The surface this binder covers on aldose 1-epimerase from Caulobacterales is made of loops and short pieces of strand, with an acidic stretch, an exposed tryptophan and several small nonpolar residues. The binder is a helical minibinder of 70 residues.

Target sequence: MVAIEKGGARLVFAPEVGGAVAAFTVDGREVLRPTAPQVDDALLTANFPLVSFCNRIPNGRFEWRGTSVTLPPNLEGHPHPLHGQGWRMPWAVEAIETDRALLVFEHPAGDWPWAYRAEQAFTLSETGFRVTLTVINTGEEDMPAGLGFHPYFPARPGERLAAQNDGVWLIDEDVLPTVRHAGRWGPDWAVGAPVAGHALIDHCYTGWNQRAVLSAPGRPDTVITASPDCAWLHVYAPPGEGYYCVEPCASRPNPFGEGETGMVTLCPGERRSIWMEIATG

Starting binder: MKIEFTKPQKKVLYHFLNELGQDNGLTVEDTEKIKKKAFELQQKKDKKYEEYTEEELEEMEEEIKKEVGL

Structure prediction before any mutation:
């Protein structure tokens, strides 16, 4: 693992584990979920990148410009590949300084038939960090591209989440999106709600305004902000686990499904970037 | 004893969870009651989700609402 520091803020990386963030602390307070020292699974880390798509593709099958693509499953016991390629692959440290880092991942064409380079540029302040995730089409054909982030937060006593939204994609038994429910379904995140006590939260919220506030009694708030095209916010709040996820996403689950998905087309040499900022205090 | 759903039974369960959580969401307690009743009703019918009529699903939903107090 490698780390950057500024004042009382410390950001730790596990690059070989999906380009992951392993820890983020400010004055010794855990802002993200802490990672075990010998972590070997991105799902047990503090944050990992979503590239070249967010969430599940049903049965790994989609059509792109008349060509059928089939992706293999990438999570044991689950038939629908999710979150793209980056989180399952080692990333290299391209550059590191006291308060900034650049992680990179080169994807050759394969089951995902398009070659690309992905970059995570981190900058650290005394109270927060920003990560910019960029995908660059390095192939010779147009490619589809979606991006997102997967941060994990401690679910502390009295933890609340506040995040504006205008609806939510309901899910089936495989956690695939079914229909979009307009307005409130489940916890009322728009006015703020407890993170605990909900049995079925693994949902993509729509119309997110790129700001979410995490709060707990006696602690400074944590504020998540993101770039404008992160119109989706995924919330995963498993009961009894001691953590939850609040995920800025520029594309939605079933990213090749009908309607607006947030996937964009990149011509050769084109790039797409999104950013997320996590700040406390 | 924990209830273990087959994959077809889970599909039926998620139909009810989505319908019953629409306006107010579901607490852990309500969800456990829904799971218990949905399992019992499915044992009586022994069907896959696609084999239920819309009318049958509505009747089961009303029985679940009654049990949970919704």
């Amino acid at each position: 693992m490698v780390a950057i520091e500024k004042g009382g803020a410390r950001l730790v990386f596990a690059p070989e584990v999906g380009g992951a963030v392993a820890a983020f602390t400010v004055d010794g307070r855990e802002v993200l979920r802490p990672t075990a020292p010998q972590v070997d699974d991105a799902l047990l880390t503090a944050n990992f990148p979503l590239v070249s798509f967010c969430n599940r593709i049903p049965n790994g099958r989609f059509e792109w410009r008349g060509t059928s693509v089939t992706l293999p499953p990438n999570l044991e016991g689950h038939p629908h590949p999710l979150h793209g390629q980056g989180w399952r692959m080692p990333w290299a440290v391209e550059a590191i300084e006291t308060d900034r880092a650049l992680l990179v991942f080169e994807h050759p064409a394969g089951d995902w038939p398009w070659a690309y380079r992905a970059e995570q540029a981190f900058t650290l302040s005394e109270t927060g960090f920003r990560v910019t995730l960029t995908v660059i089409n390095t192939g010779e054909e147009d490619m589809p591209a979606g991006l997102g982030f997967h941060p994990y937060f401690p679910a502390r006593p009295g933890e609340r989440l506040a995040a504006q939204n205008d609806g939510v994609w309901l899910i089936d038994e495989d956690v695939l999106p079914t229909v979009r429910h307009a307005g409130r379904w489940g916890p009322d995140w728009a006015v703020g709600a407890p993170v605990a006590g909900h049995a079925l939260i693994d949902h993509c919220y729509t119309g997110w305004n790129q700001r979410a506030v995490l709060s707990a009694p006696g602690r400074p708030d944590t504020v998540i902000t993101a770039s404008p095209d992160c119109a989706w916010l995924h919330v995963y709040a498993p009961p009894g686990e001691g953590y939850y996820c609040v995920e800025p996403c520029a594309s939605r689950p079933n990213p090749f499904g009908e309607g607006e998905t947030g996937m964009v087309t990149l011509c050769p040499g084109e790039r797409r970037s999104i950013w997320m900022e996590i700040a406390t205090g | 004893m924990k209830i273990e759903f087959t994959k077809p039974q889970k599909k039926v369960l998620y139909h009810f969870l989505n319908e019953l959580g629409q306006d107010n969401g579901l607490t852990v307690e309500d969800t456990e009651k829904i799971k218990k009743k949905a399992f019992e009703l499915q044992q009586k019918k022994d069907k896959k989700y696609e084999e239920y009529t819309e009318e049958e699903l509505e009747e089961m939903e009303e029985e679940i609402k009654k049990e949970v107090g919704l």

Nothing here is measured: the structures are computed, and each edit's effect is deduced from how a model rates the predicted interface.

At the start, the binder's first helix runs from the target's acidic Asp172, Glu173 and Asp174 to its Arg184 and Trp185. A loop leads into the second helix, which rests on the target's Ala199 and Pro239. Each mutant is built on and compared with the reference, meaning the best design so far. Edits always refer to binder residues.

L17Y with G21V is predicted to weaken binding. In the first helix, Leu17 lies against the target's Leu200, while Gly21 only grazes its Trp185 and Gly186. Both edits add bulk, but the mutant cannot be placed reliably, so its new contacts are unknown.

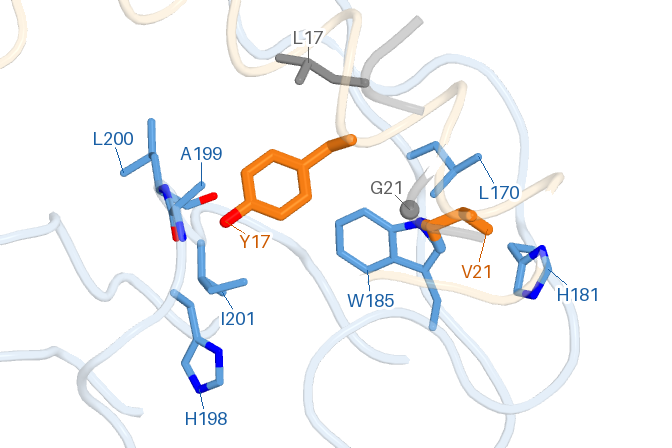
L17Y and G21V near the target's Trp185 and Leu200, with old side chains in gray, new ones in orange and target residues in blue. In every panel, a dashed line is a polar contact in that particular model; a bond that most other predictions lack is treated as absent in the text.

G21V alone is also predicted to bind worse, with an uncertain pose. Glycine has no side chain and lets a helix approach a surface closely, so its faint contact with the target may mean a tight spot with no room for valine.

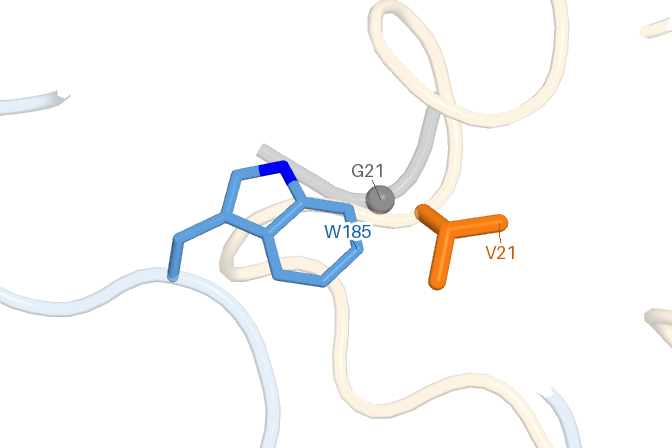
G21V overlaid on the reference pose, beside the target's Trp185.

G25H is predicted to weaken binding. Gly25, in the binder's loop, just brushes the target's Gly186. Histidine adds a ring and restricts the backbone, but without a dependable pose neither effect can be blamed.

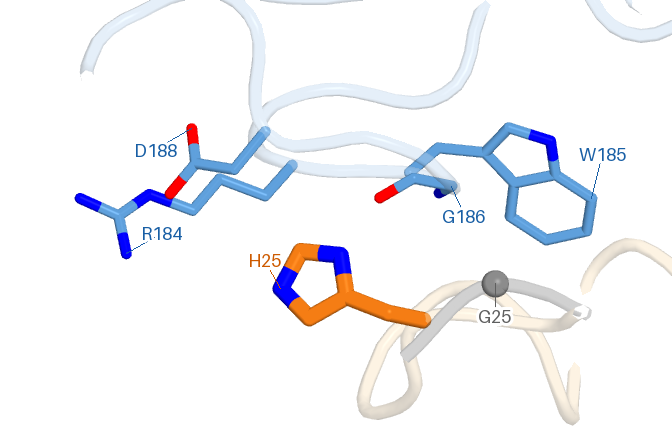
G25H with the target's Arg184, Trp185, Gly186 and Asp188.

Pairing Y14L with G21Y gives a mutant predicted to bind worse, with no settled placement. Tyr14 in the first helix spreads across the target's Ile171, Asp172, Glu173 and Leu200. Leucine offers less surface, and a ring at 21 may crowd the helix, so either edit could be responsible.

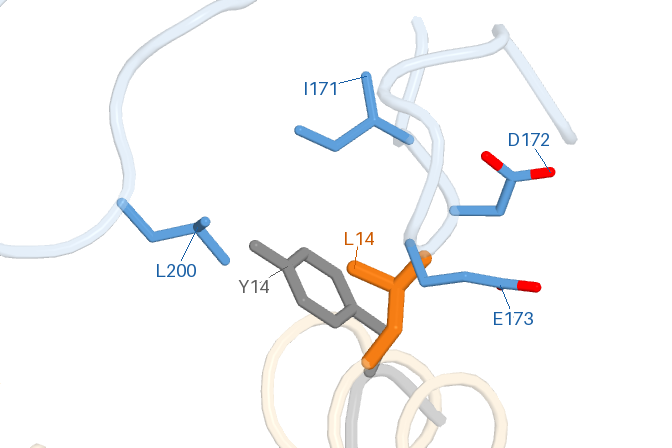
Y14L overlaid on the reference pose, with the target's Ile171, Asp172, Glu173 and Leu200.

N18V is predicted to weaken binding. Asn18, midway along the first helix, packs against the target's Leu170 and hydrogen-bonds to the backbone of its Ile171, with a further backbone hydrogen bond involving Trp185. Valine's side chain cannot form hydrogen bonds, which plausibly explains why the pose becomes unreliable.

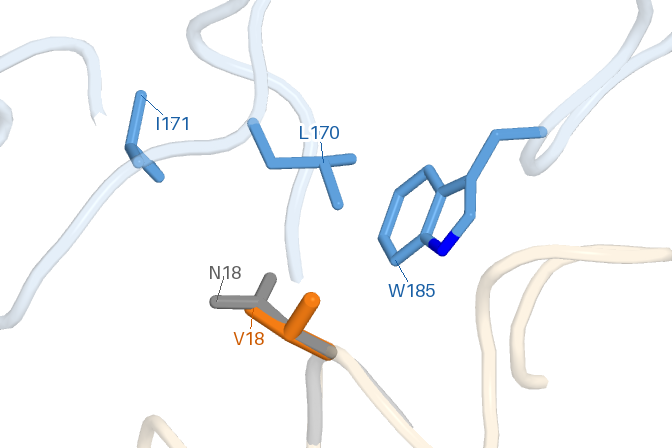
N18V overlaid on the reference pose, with the target's Leu170, Ile171 and Trp185.

With K7R and D23L, the binder is predicted to bind worse and its position is unclear. At opposite ends of the first helix, Lys7 forms a salt bridge with the target's Asp174, and Asp23 has a backbone hydrogen bond with its Arg184. Arginine keeps the positive charge, while leucine removes a negative one near Arg184, but the effects cannot be separated.

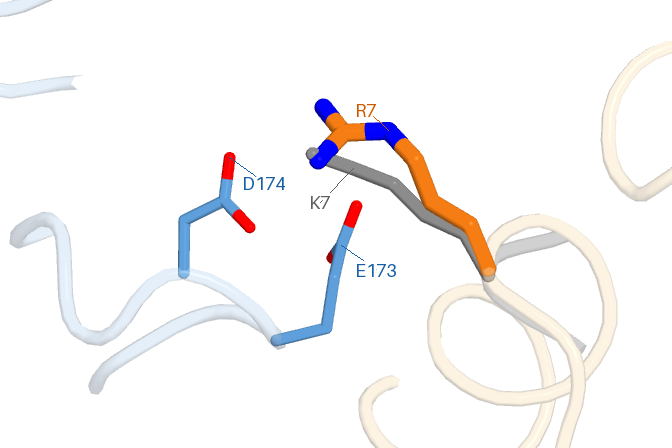
K7R overlaid on the reference pose, with the target's Glu173 and Asp174.

Y14E plus V28N is predicted to weaken binding, and no trustworthy pose emerges. Glutamate replaces a ring with a negative charge beside the target's acidic stretch. In the second helix, asparagine brings a polar amide to where Val28 covers the target's Ala199 and Pro239. Either could be a chemical mismatch.

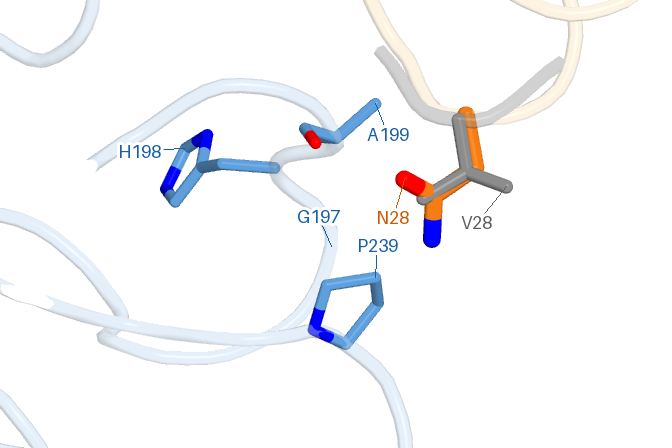
V28N overlaid on the reference pose, with the target's Gly197, His198, Ala199 and Pro239.

The K10M mutant is predicted to bind worse and has no clear placement. Lys10 in the first helix lies against the target's Glu173. Methionine is similarly long but neutral, suggesting that the positive charge helps even without a salt bridge.

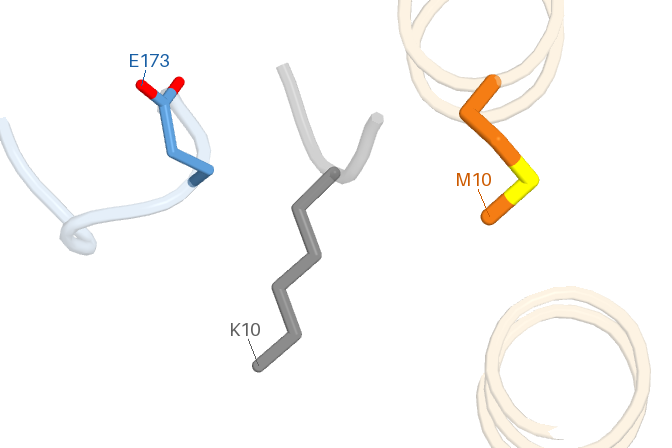
K10M overlaid on the reference pose, beside the target's Glu173.

G21F together with L26Y is predicted to weaken binding. Leu26, in the binder's loop, only skims the target's Gly197, His198 and Ala199. The pose is too doubtful to show where the new rings go, though the result fits the idea of limited room at 21.

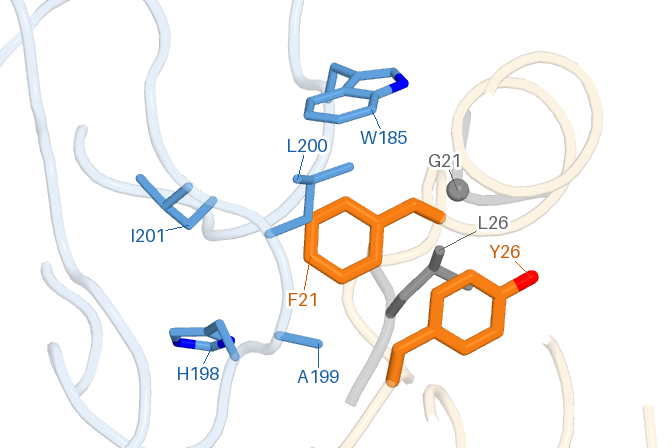
G21F and L26Y with the target's Trp185, His198, Ala199, Leu200 and Ile201.

Combining K11I and G25N yields a binder predicted to bind worse, again without a firm pose. Lys11 in the first helix rests on the target's Glu173, so isoleucine takes a positive charge from the acidic stretch. Asparagine meanwhile replaces the loop glycine, and the cost could come from either.

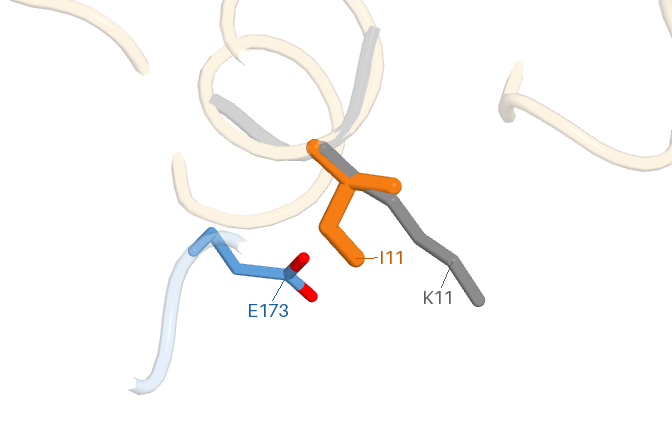
K11I overlaid on the reference pose, beside the target's Glu173.

Q22H leaves predicted binding about the same. Gln22, late in the first helix, packs against the target's Trp185. Histidine is polar and of comparable size, so it might substitute, but its placement is too uncertain to tell.

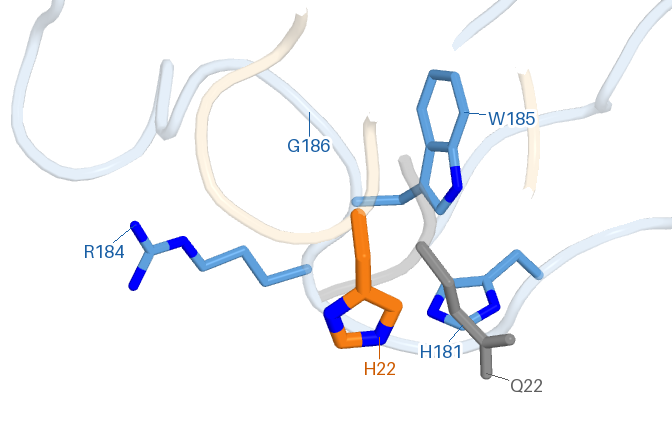
Q22H with the target's His181, Arg184, Trp185 and Gly186.

T31V is predicted to strengthen binding greatly, and this mutant becomes the reference. In the second helix, both Thr31 and Val31 pack on the target's Ala199. Swapping a hydroxyl for a methyl keeps the shape and probably suits that nonpolar neighbor better. Elsewhere, Lys11 loses contact with the target's Glu173 and Tyr14 with its Ile171, so the contacts alone do not explain the size of the gain.

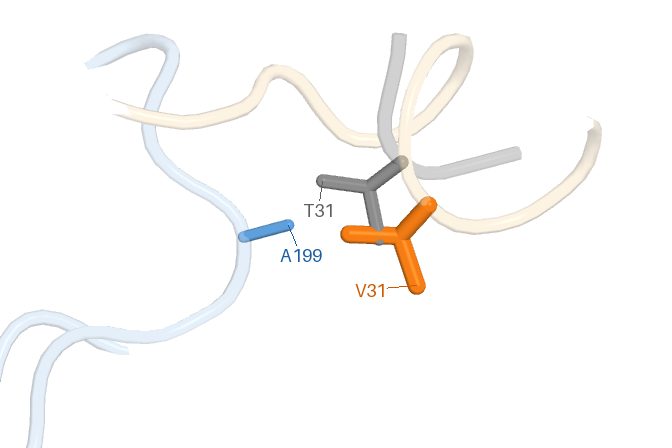
T31V beside the target's Ala199.

On this new reference, G25V is predicted to bind far worse. The loop glycine has only marginal contact with the target's Gly186, and with valine the binder has no convincing pose. A branched side chain may strain the loop in this sequence context.

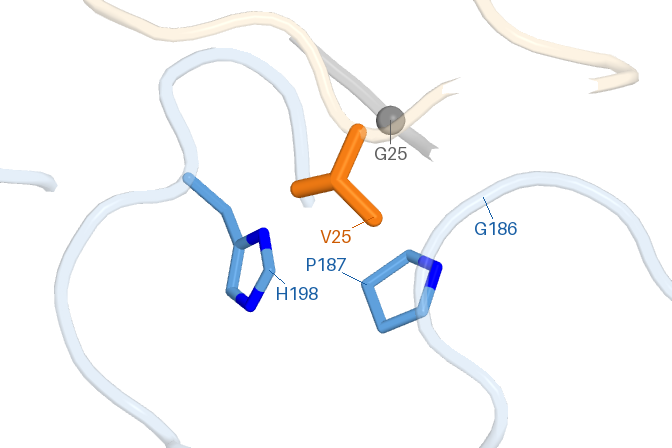
G25V overlaid on the reference pose, with the target's Gly186, Pro187 and His198.

E19V with Q22A is predicted to strengthen binding, and both edits are carried forward. Position 19 in the first helix has no lasting target contact before or after. In the reference, Gln22 packs on the target's His181 and Trp185 and shares a backbone-to-backbone hydrogen bond with Gly186, whereas Ala22 keeps only His181.

Along the helix, Lys11 regains the target's Glu173, Tyr14 regains Ile171, and Leu17 picks up a backbone hydrogen bond with Trp185. The smaller side chain may let the helix settle differently, but removing the charge at 19 could matter too.

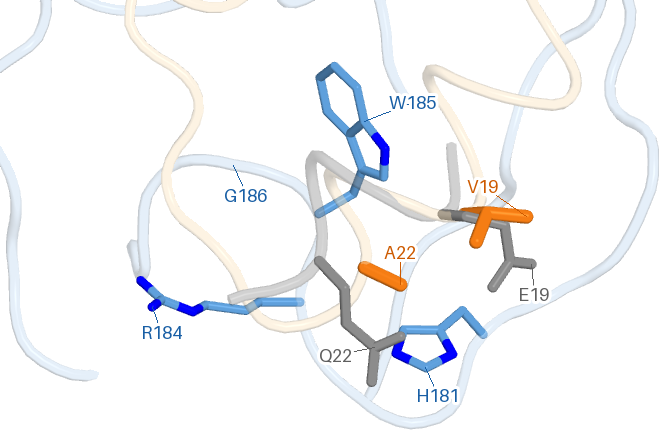
E19V and Q22A with the target's His181, Arg184, Trp185 and Gly186.

Y14L combined with T27E is predicted to bind much worse, with no credible placement. Leucine removes the ring lying across the target's Ile171, Asp172 and Glu173. Glutamate adds charge to the binder's loop, where Thr27 lightly meets the target's Gly197, His198 and Ala199. The loss of Tyr14 is a reasonable suspect, though it is never tested alone.

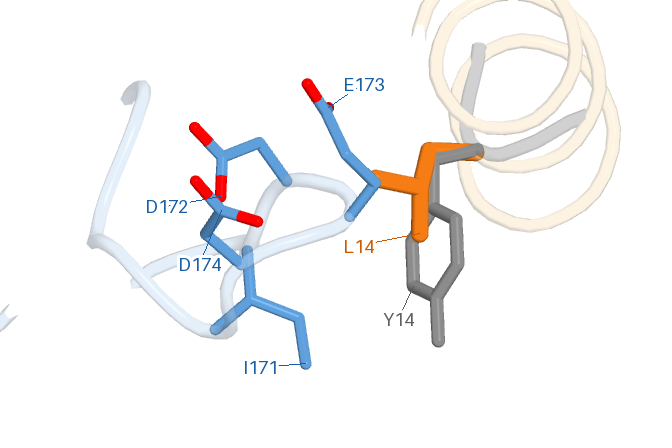
Y14L overlaid on the reference pose, with the target's Ile171, Asp172, Glu173 and Asp174.

G25V with F39Y is predicted to strengthen binding, and both edits stay. Where Gly25 only grazes the target's Arg184 and Gly186, Val25 packs on Gly186 and Pro187, a natural fit for a small nonpolar side chain. Position 39 in the second helix has no persistent target contact with either ring. Lys7 gains a salt bridge to the target's Glu173 and Ala22 a backbone hydrogen bond with Arg184, while the contacts just gained by Lys11, Tyr14 and Leu17 disappear.

G25V is strongly unfavorable in its earlier test, so its effect seems to depend on context. E19V, Q22A or F39Y might make the valine tolerable, or F39Y might supply the gain indirectly.

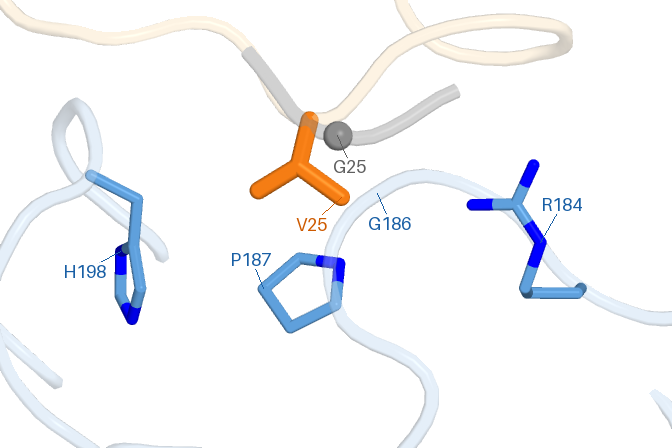
G25V with the target's Arg184, Gly186, Pro187 and His198.

That mutant is the best design overall. It carries E19V, Q22A, G25V, T31V and F39Y, has a confidently modelled interface, and is predicted to bind far better than the start.

Final binder: MKIEFTKPQKKVLYHFLNVLGADNVLTVEDVEKIKKKAYELQQKKDKKYEEYTEEELEEMEEEIKKEVGL

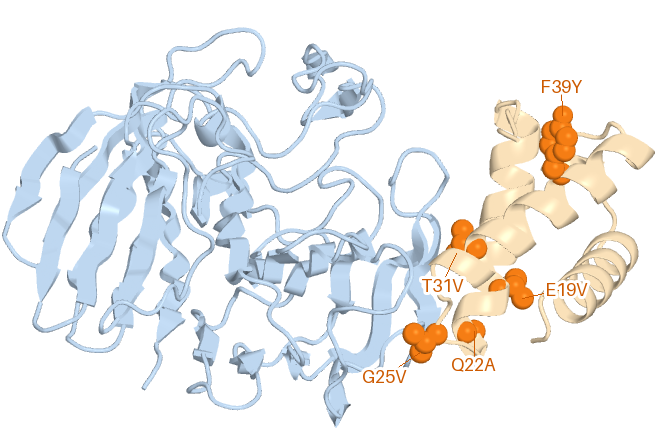
The final complex, with the target in pale blue, the binder in pale orange and the changed side chains as orange spheres.

Against the target's acidic stretch, the predictions favor lysines at binder positions 7 and 10 and a tyrosine at 14 lying across Asp172 and Glu173. They favor Asn18 for hydrogen bonding near the target's Ile171 and Trp185, and a glycine at 21, which in the final model bonds backbone to backbone with the target's Gly186. Ala22 and Leu26 add backbone hydrogen bonds with the target's Arg184 and Ala199.

Farther along, the predictions favor compact nonpolar side chains: Val28 on the target's Pro239, and Val25 on its Gly186 and Pro187, the latter only in company with the other edits. Val31 gives the clearest single gain, although its contact with Ala199 does not persist in the final model. They disfavor bulk at 21, losing the amide at 18 or the charge at 10, and, on evidence from paired edits only, replacing the ring at 14.